Reading a Nanobody Interface on a HIT Domain Protein

The surface covered here is mostly loop, with a short helical stretch and strand residues at its edges. It offers a greasy, proline-containing ridge, an exposed tyrosine, and an arginine close to several acidic residues. It belongs to a HIT domain-containing protein from Methanomicrobiales, part of a family named for its histidine triad motif. The binder is a nanobody. Structures and outcomes alike are computed, and no laboratory measurement stands behind them. Numbering simply counts along each chain as shown.

Target sequence: MLLANDLAYARFDLYPVSPGHLLLIPFRHVASFFEATEAEQAALLSLVHDARRLLDERYAPDGYNIGVNIGAAAGQSVMHLHVHVIPRYVGDMEDPKGGVRGVIPGRRGY
Starting nanobody sequence: QVQLQESGGGLVQAGGSLRLSCAASGSTSSIFAMGWYRQAPGKQREFVAISWDGGTHYAGSVKGRFTISRDNAKNTVYLQMNSLEPEDTAVYYCNVEVEFNEYWGQGTQVTVSA

Folding the sequences together gives this model.
Amino acid sequence: MLLANDLAYARFDLYPVSPGHLLLIPFRHVASFFEATEAEQAALLSLVHDARRLLDERYAPDGYNIGVNIGAAAGQSVMHLHVHVIPRYVGDMEDPKGGVRGVIPGRRGY
Amino acid sequence: QVQLQESGGGLVQAGGSLRLSCAASGSTSSIFAMGWYRQAPGKQREFVAISWDGGTHYAGSVKGRFTISRDNAKNTVYLQMNSLEPEDTAVYYCNVEVEFNEYWGQGTQVTVSA
């Protein structure tokens, strides 16, 4: 357990897309960000800031993507809420424009 | 578990070059990333370079002078260090990331004299 606060903790993704890919997870078993309490949502956001500081020191990334998959239609496969923090590095893909729009690969660009 | 064997450190004059190597053995099929960190006396360990299937990344202070490369058949990572400066003097550590774990080498001393 790399980082924690009162209501949430962080760990590395088992299948990272990049060095330092973290998952932020509430201690309480809840499937959706929209079912998390306001306190849990605040704890997750605070942990995003802590994750950024840790990752900046460890990897010096050039950027980040942050996201949540909610429901099977959005690709959620584990029914315990987790927030992805994905470090990005210049050159890690040919054309990164669009960022999180890439959840539908052919619709990433604009 | 992964064992790391580092080599290539030494003493060099400013402007010179060194090549560090780090060979991984053991459970190496799940290696995600291999990299280098360094620690100067009295300072915290700092990031130098990392290599994974998606690319390479460097600390700003070494970009353009150092090159990381990886031989996946040998599970070996290299650090080619050119245009060395006295500020590059440190113990250099190999790091390997495997699933939830990371492994560190014993470190190899690089000393750059003026």
């Amino acid at each position: 357990m790399l980082l924690a606060n009162d209501l949430a903790y962080a760990r590395f993704d088992l299948y990272p897309v990049s060095p330092g890919h973290l998952l932020l997870i509430p201690f309480r078993h809840v499937a959706s960000f929209f079912e998390a309490t306001e306190a849990e949502q605040a704890a997750l956001l605070s942990l995003v800031h802590d994750a950024r500081r840790l990752l900046d020191e460890r990897y010096a990334p050039d950027g980040y993507n942050i996201g949540v998959n909610i429901g099977a239609a959005a690709g959620q496969s584990v029914m315990h809420l987790h927030v992805h923090v994905i470090p990005r590095y210049v050159g890690d893909m040919e054309d990164p424009k669009g960022g999180v729009r890439g959840v539908i690969p052919g619709r990433r660009g604009y | 578990q992964v064992q790391l064997q580092e080599s290539g450190g030494g003493l060099v004059q400013a402007g010179g070059s060194l090549r560090l190597s780090c060979a991984a053995s053991g459970s190496t099929s799940s290696i995600f990333a291999m990299g280098w960190y360094r620690q100067a006396p009295g300072k915290q360990r700092e990031f130098v370079a990392i290599s994974w299937d998606g690319g390479t990344h460097y600390a700003g202070s070494v970009k353009g002078r150092f090159t990381i490369s990886r031989d996946n058949a040998k599970n070996t990572v290299y650090l080619q260090m050119n245009s060395l400066e006295p500020e590059d003097t440190a113990v250099y550590y190999c790091n390997v990331e495997v699933e939830f774990n990371e492994y560190w080498g014993q470190g190899t001393q690089v000393t750059v004299s003026a």

In the starting model, the binder's Phe32 (CDR1) sits against the target's Pro16, Ser18 and Pro19. From CDR2, Ile50 touches Pro19 and Tyr59, Trp52 touches Pro19 and Tyr89, and the His57 side chain hydrogen-bonds to the backbone of Tyr59 and Ala60 while resting on Tyr89. In CDR3, Glu97 and Glu102 both form salt bridges with the target's Arg58, and Glu99 and Phe100 lie against Leu14. Framework residues Tyr37 and Phe47 contact Arg58 and Tyr59 respectively. This design is the first baseline.

1. As for His57Phe + Phe100Tyr, the binder ends up binding much worse, by prediction. His57 hydrogen-bonds to the backbone of the target's Tyr59 and Ala60; Phe100 lies on Arg11 and Leu14. The mutant's placement is too uncertain to read new contacts. A likely factor is that phenylalanine's side chain cannot hydrogen-bond, though the two substitutions are not separated. The baseline stands.

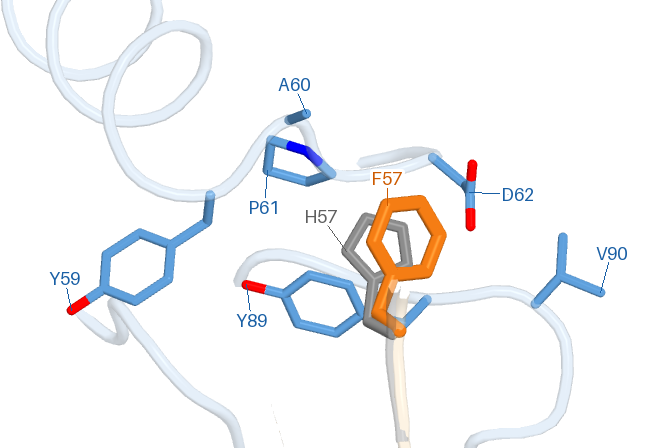
His57Phe laid onto the earlier design's pose, with target residues Tyr59, Ala60, Pro61, Asp62, Tyr89 and Val90; the old side chain is gray, the new one orange and the target blue. In every panel, a dashed line is a polar contact in that particular model; the text goes by what most predictions agree on, which may be fewer bonds.

2. In our computational screen, Phe32Ile + Asn95Ser was predicted to weaken binding greatly. Phe32 covers Pro16, Ser18 and Pro19 on the target, while Asn95 makes only slight contact with Arg58. No reliable pose emerges for the mutant. Isoleucine is greasy but not aromatic, so a lost ring against the prolines may matter. The baseline is unchanged.

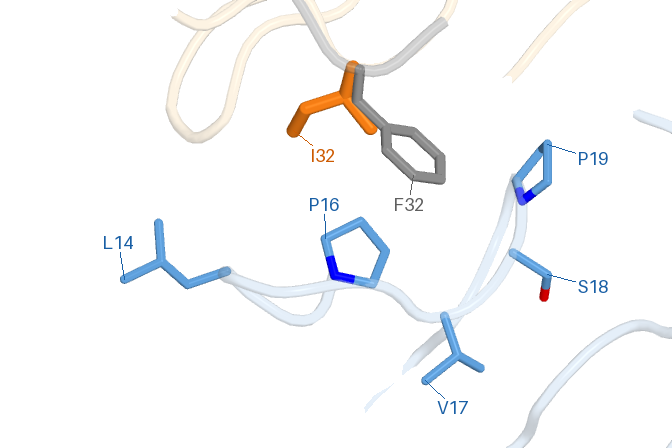
Phe32Ile laid onto the earlier design's pose, with target residues Leu14, Pro16, Val17, Ser18 and Pro19.

3. Following Trp52Val + Glu102Tyr, the modelled complex with the target is about equally stable. Yet the binder sits differently: Val52 leaves Pro19 and Tyr89 for the target's Met1, and Tyr102 gives up the salt bridge with Arg58 to contact His29 and His80, hydrogen-bonding to the latter. Because the pose shifts, this result says little about either position in the original arrangement. The baseline is kept.

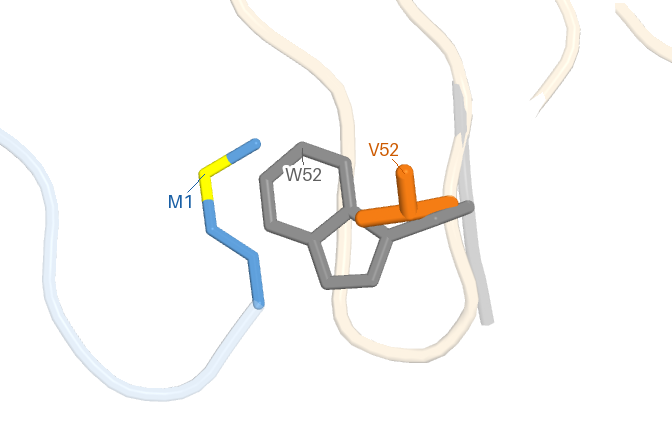
Trp52Val in the new pose, with the old binder laid onto it and the target's Met1 drawn.

4. In the event of Phe100Gln + Asn101Asp, affinity for the target will probably increase. Gln100 keeps contact with Leu14 but lets go of Arg11, and residue 101 has no steady target contact before or after. The contacts alone do not explain the gain; perhaps a polar side chain suits this partly exposed edge better than a large aromatic one. Both substitutions enter the baseline.

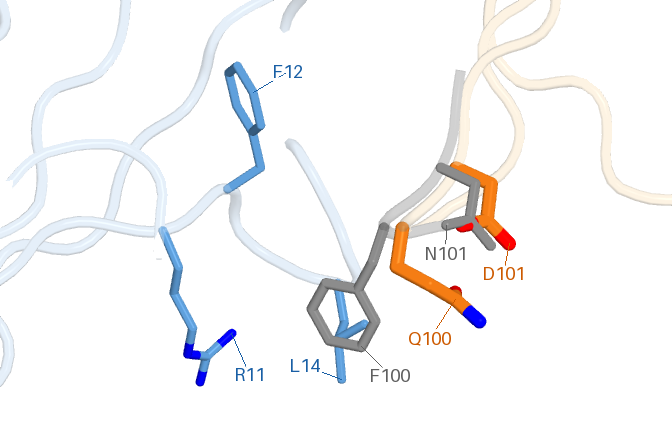
Phe100Gln + Asn101Asp, with target residues Arg11, Phe12 and Leu14.

5. Quick pass on Phe32Leu + Glu102Asp: the pair seems to hurt binding badly, according to the model. Phe32 starts on Pro16, Ser18 and Pro19, and Glu102 starts in a salt bridge with Arg58. The mutant cannot be positioned with any certainty. Aspartate keeps the negative charge but is one carbon shorter, and leucine lacks an aromatic ring; either change could contribute. The baseline stays put.

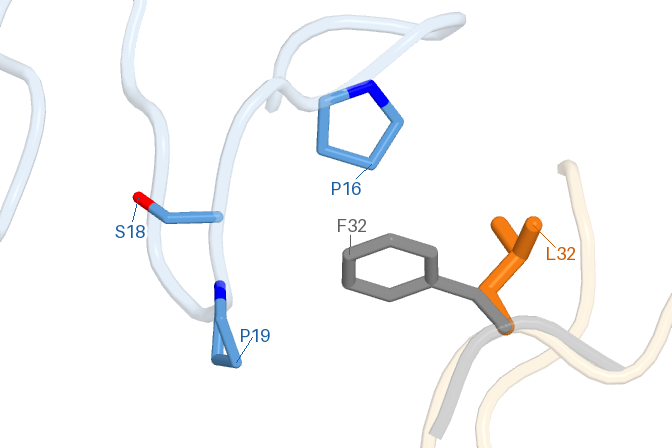
Phe32Leu laid onto the earlier design's pose, with target residues Pro16, Ser18 and Pro19.

6. As for His57Arg + Glu102Ile, the binder ends up binding much worse, by prediction. At the start, His57 bonds to the backbone of Tyr59 and Ala60, and Glu102 pairs with Arg58. The new contacts cannot be trusted. Isoleucine carries no charge to answer the target's arginine, which is a plausible part of the loss, while the share due to Arg57 is unknown. The baseline holds.

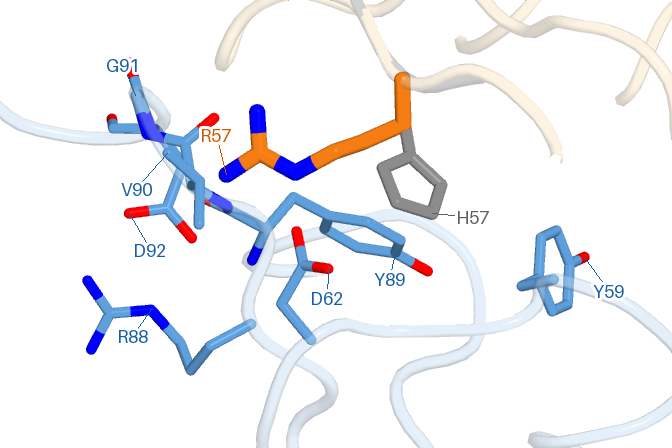
His57Arg laid onto the earlier design's pose, with target residues Tyr59, Asp62, Arg88, Tyr89, Val90, Gly91 and Asp92.

7. In our computational screen, Phe32Ile + Ile50Thr was predicted to weaken binding severely. These neighboring contacts both involve Pro19: Phe32 also reaches Pro16 and Ser18, and Ile50 also reaches Tyr59. The mutant's pose is left unresolved. Threonine is smaller and more polar than isoleucine, so the pair probably offers the ridge less greasy surface. Neither substitution is carried forward.

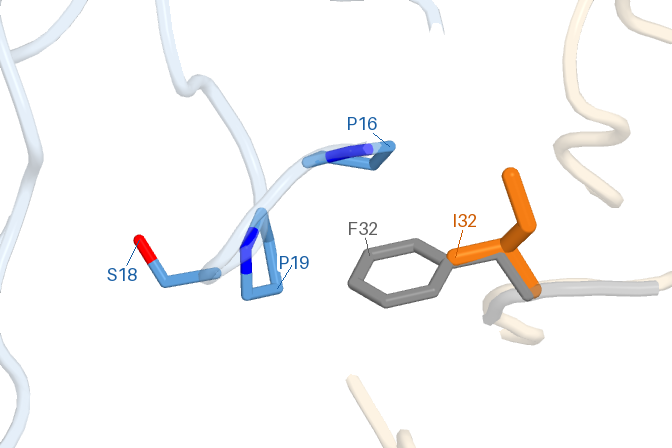
Phe32Ile laid onto the earlier design's pose, with target residues Pro16, Ser18 and Pro19.

8. Following His57Gln + Glu97Trp + Gln100Tyr, the modelled complex with the target is less stable. Gln57 still bonds to the backbone of Ala60 and gains Asp62, but loses Tyr59's backbone. Trp97 gives up the Arg58 salt bridge and Tyr59 for Phe12 and Gly20, while Tyr100 stays on Leu14. Elsewhere, Tyr37 loses contact with the Arg58 side chain and Phe47 gains Ala60. Weaker engagement of Arg58 is a reasonable suspect. The baseline remains.

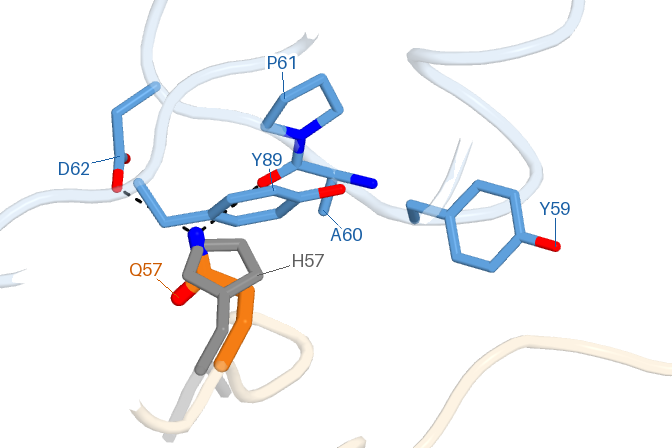
His57Gln, with target residues Tyr59, Ala60, Pro61, Asp62 and Tyr89.

9. In the event of Phe32Tyr + Gly54Arg + Glu97Arg, affinity for the target will probably decrease sharply. Phe32 and Glu97 hold the proline ridge and Arg58 in turn, whereas Gly54 only grazes Gly91 and Asp92. The mutant's contacts remain unclear. Arg97 would put positive charge where the baseline has a negative partner for Arg58, so repulsion is one likely cause among the three substitutions. The baseline is retained.

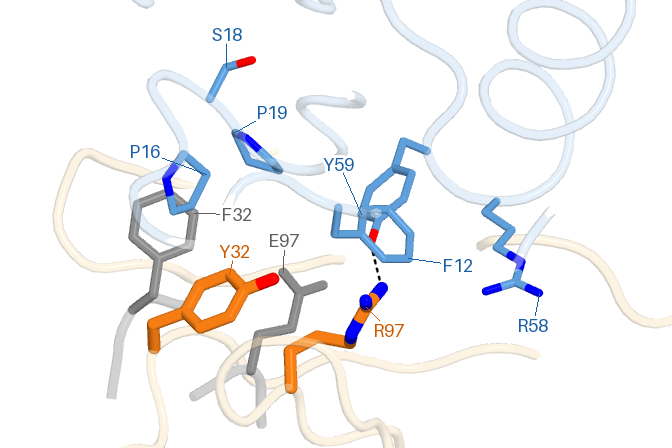
Glu97Arg + Phe32Tyr, with target residues Phe12, Pro16, Ser18, Pro19, Arg58 and Tyr59.

10. Quick pass on His57Gly + Gln100Gly: the pair seems to hurt binding strongly, according to the model. His57 supplies backbone hydrogen bonds and contact with Tyr89; Gln100 touches Leu14. How the mutant would sit is uncertain. Glycine has no side chain with which to replace either set of contacts, which fits the loss. The baseline carries on as before.

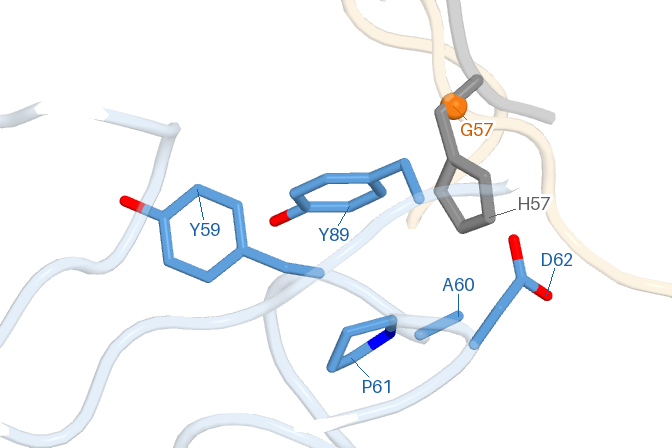
His57Gly, with target residues Tyr59, Ala60, Pro61, Asp62 and Tyr89.

11. As for Phe32His + Glu102Leu, the binder ends up binding much worse, by prediction. The baseline's Phe32 lies on Pro16, Ser18 and Pro19, and its Glu102 is paired with Arg58. The model gives no dependable mutant pose. Histidine is aromatic but more polar than phenylalanine, and leucine cannot form a salt bridge, so both sites are suspects. Neither substitution is kept.

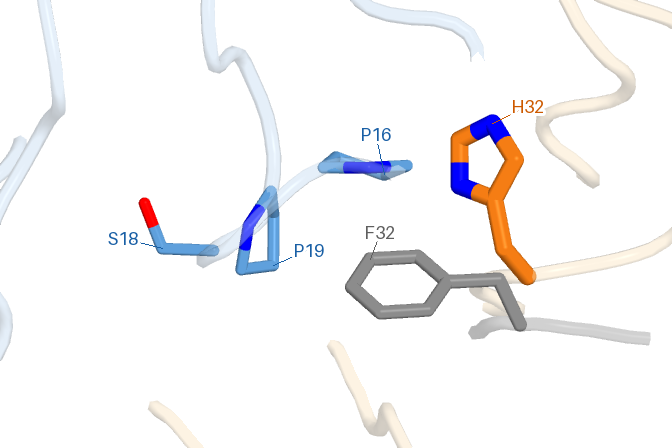
Phe32His, with target residues Pro16, Ser18 and Pro19.

12. In our computational screen, Gly54His + Gln100Ile was predicted to weaken binding. Here the pose is readable, and little changes in it: His54 still only brushes Gly91 and Asp92, and Ile100 still rests on Leu14. The listed contacts therefore do not explain the loss, though isoleucine does give up glutamine's polarity. The baseline is not replaced.

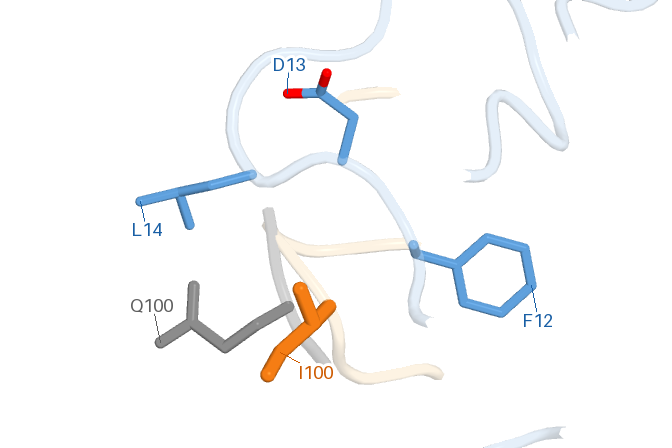
Gln100Ile, with target residues Phe12, Asp13 and Leu14.

13. Following Gly54Arg + Glu99Leu, the modelled complex with the target is about equally stable. Arg54 makes no more than the same slight contact with Gly91 and Asp92, while Leu99 meets Leu14 more fully than Glu99 does in the current baseline. Leucine against leucine is a sensible greasy match, but that contact brings no clear predicted benefit in this pair. The baseline stands.

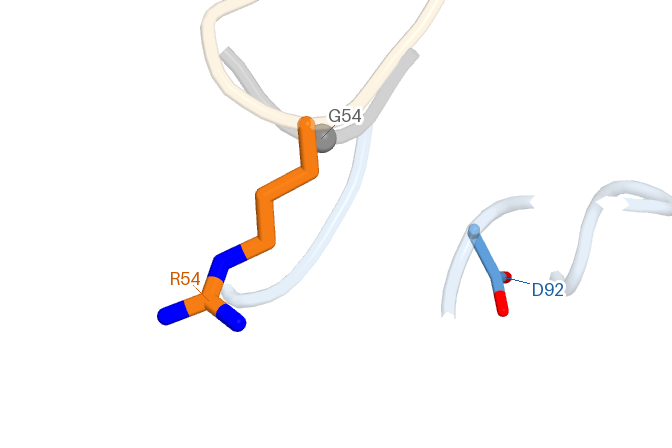
Gly54Arg, with the target's Asp92.

14. In the event of Trp52Tyr + Glu102Pro, affinity for the target will probably fall steeply. Trp52 spans Pro19 and Tyr89, and Glu102 holds Arg58. The mutant's position cannot be assigned with confidence. Proline removes the acidic group and also restricts the backbone, so it may well contribute; the effect of Tyr52 cannot be separated. The baseline survives intact.

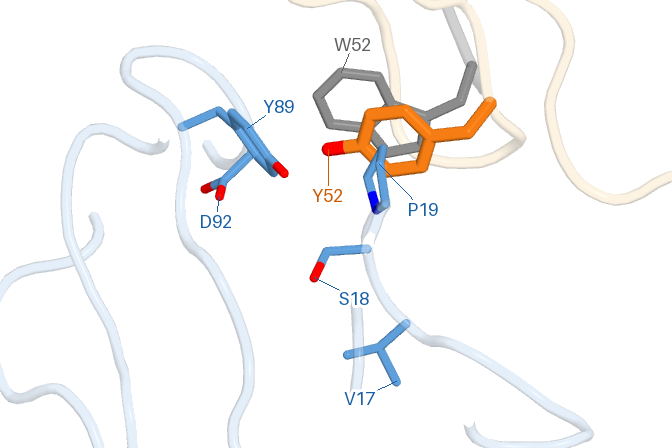
Trp52Tyr, with target residues Val17, Ser18, Pro19, Tyr89 and Asp92.

15. Quick pass on Phe32Ile + Ile50Thr + Asn95Thr: the trio seems to hurt binding heavily, according to the model. Phe32 and Ile50 share Pro19, and Asn95 lies only lightly by Arg58. Again the pose is unsettled. The likely reason is reduced aromatic and greasy cover over the ridge, as in the earlier mutant pairing the first two substitutions; the part played by Thr95 stays unknown. The baseline is unaltered.

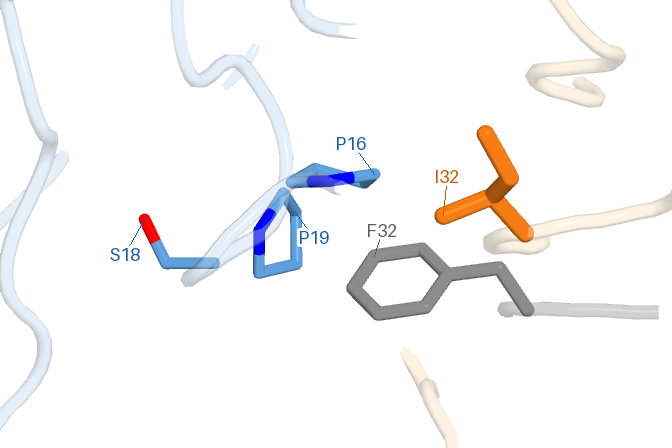
Phe32Ile, with target residues Pro16, Ser18 and Pro19.

16. As for Glu97Asn + Glu99Gln, the binder ends up binding better, by prediction. Asn97 loses the salt bridge with Arg58 and the hydrogen bond to Tyr59, keeping just a light touch on Tyr59. Gln99 settles more fully on Leu14. The lost bonds make the gain surprising; possibly Glu102 alone supplies enough negative charge for Arg58. Both substitutions join the baseline.

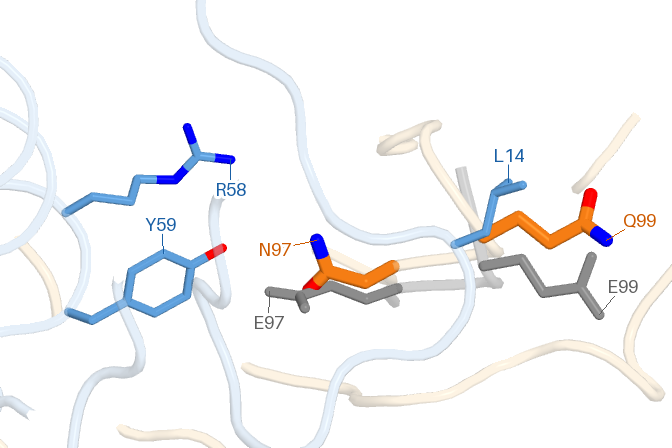
Glu97Asn + Glu99Gln, with target residues Leu14, Arg58 and Tyr59.

17. In our computational screen, Ile50Leu + Gly54Lys + Asn95Trp was predicted to strengthen binding. Leu50 keeps Pro19 but leaves Tyr59, which Trp95 now covers. Lys54 rests against Asp92, a suitable neighbor for its positive charge. Trp52 adds Ser18 and Asp92, and Gln100 trades a hydrogen bond to Phe12's backbone for contact with its side chain. Broader contact probably helps, but no single substitution can claim the gain. All three enter the baseline.

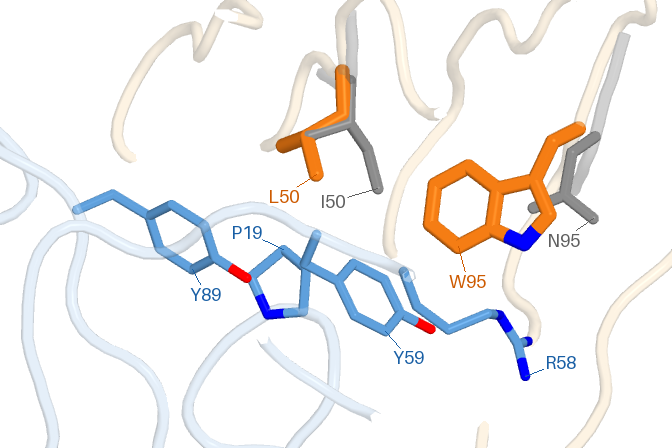
Ile50Leu + Asn95Trp, with target residues Pro19, Arg58, Tyr59 and Tyr89.

That baseline is the overall best design. It combines Ile50Leu + Gly54Lys + Asn95Trp + Glu97Asn + Glu99Gln + Phe100Gln + Asn101Asp, and its predicted improvement over the start is large.

Final nanobody sequence: QVQLQESGGGLVQAGGSLRLSCAASGSTSSIFAMGWYRQAPGKQREFVALSWDKGTHYAGSVKGRFTISRDNAKNTVYLQMNSLEPEDTAVYYCWVNVQQDEYWGQGTQVTVSA

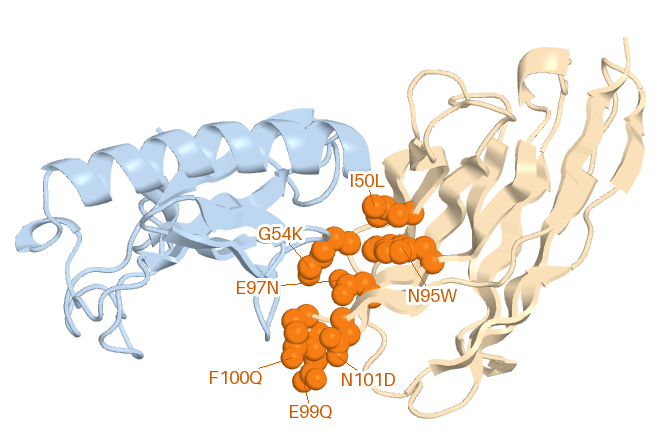
The whole final complex, target pale blue and binder pale orange, with the side chains that differ from the start as orange spheres.

What does this target want from a binder? The predictions favor an aromatic, greasy residue over Pro16, Ser18 and Pro19. Phenylalanine at 32 fills that role, and every mutant replacing it, whether with isoleucine, leucine, tyrosine or histidine, fares much worse, though always alongside other substitutions. Beside it, position 50 favors a greasy side chain: leucine appears in the best design, while threonine appears only in failing mutants. Tryptophan at 52 is worth keeping, since valine comes with a different pose.

Histidine at 57 reaches the backbone of Tyr59 and Ala60, and none of its four replacements accompanies a gain. Glutamate at 102 answers Arg58; aspartate, isoleucine, leucine and proline all accompany large losses, and tyrosine a changed pose. At 97 the acid is dispensable, as asparagine shows, but tryptophan and arginine accompany losses.

Tryptophan at 95 offers broad cover for Tyr59. Glutamine suits 99 and 100 near Leu14, with tyrosine, isoleucine and glycine at 100 all found in weaker mutants. Lysine at 54 can meet Asp92, although arginine there shows no benefit. Things to avoid, then, are losing the ring at 32, the histidine at 57 or the acid at 102, and placing positive charge beside Arg58. Since substitutions always arrive together, each lesson is a modelled tendency, not a proven effect.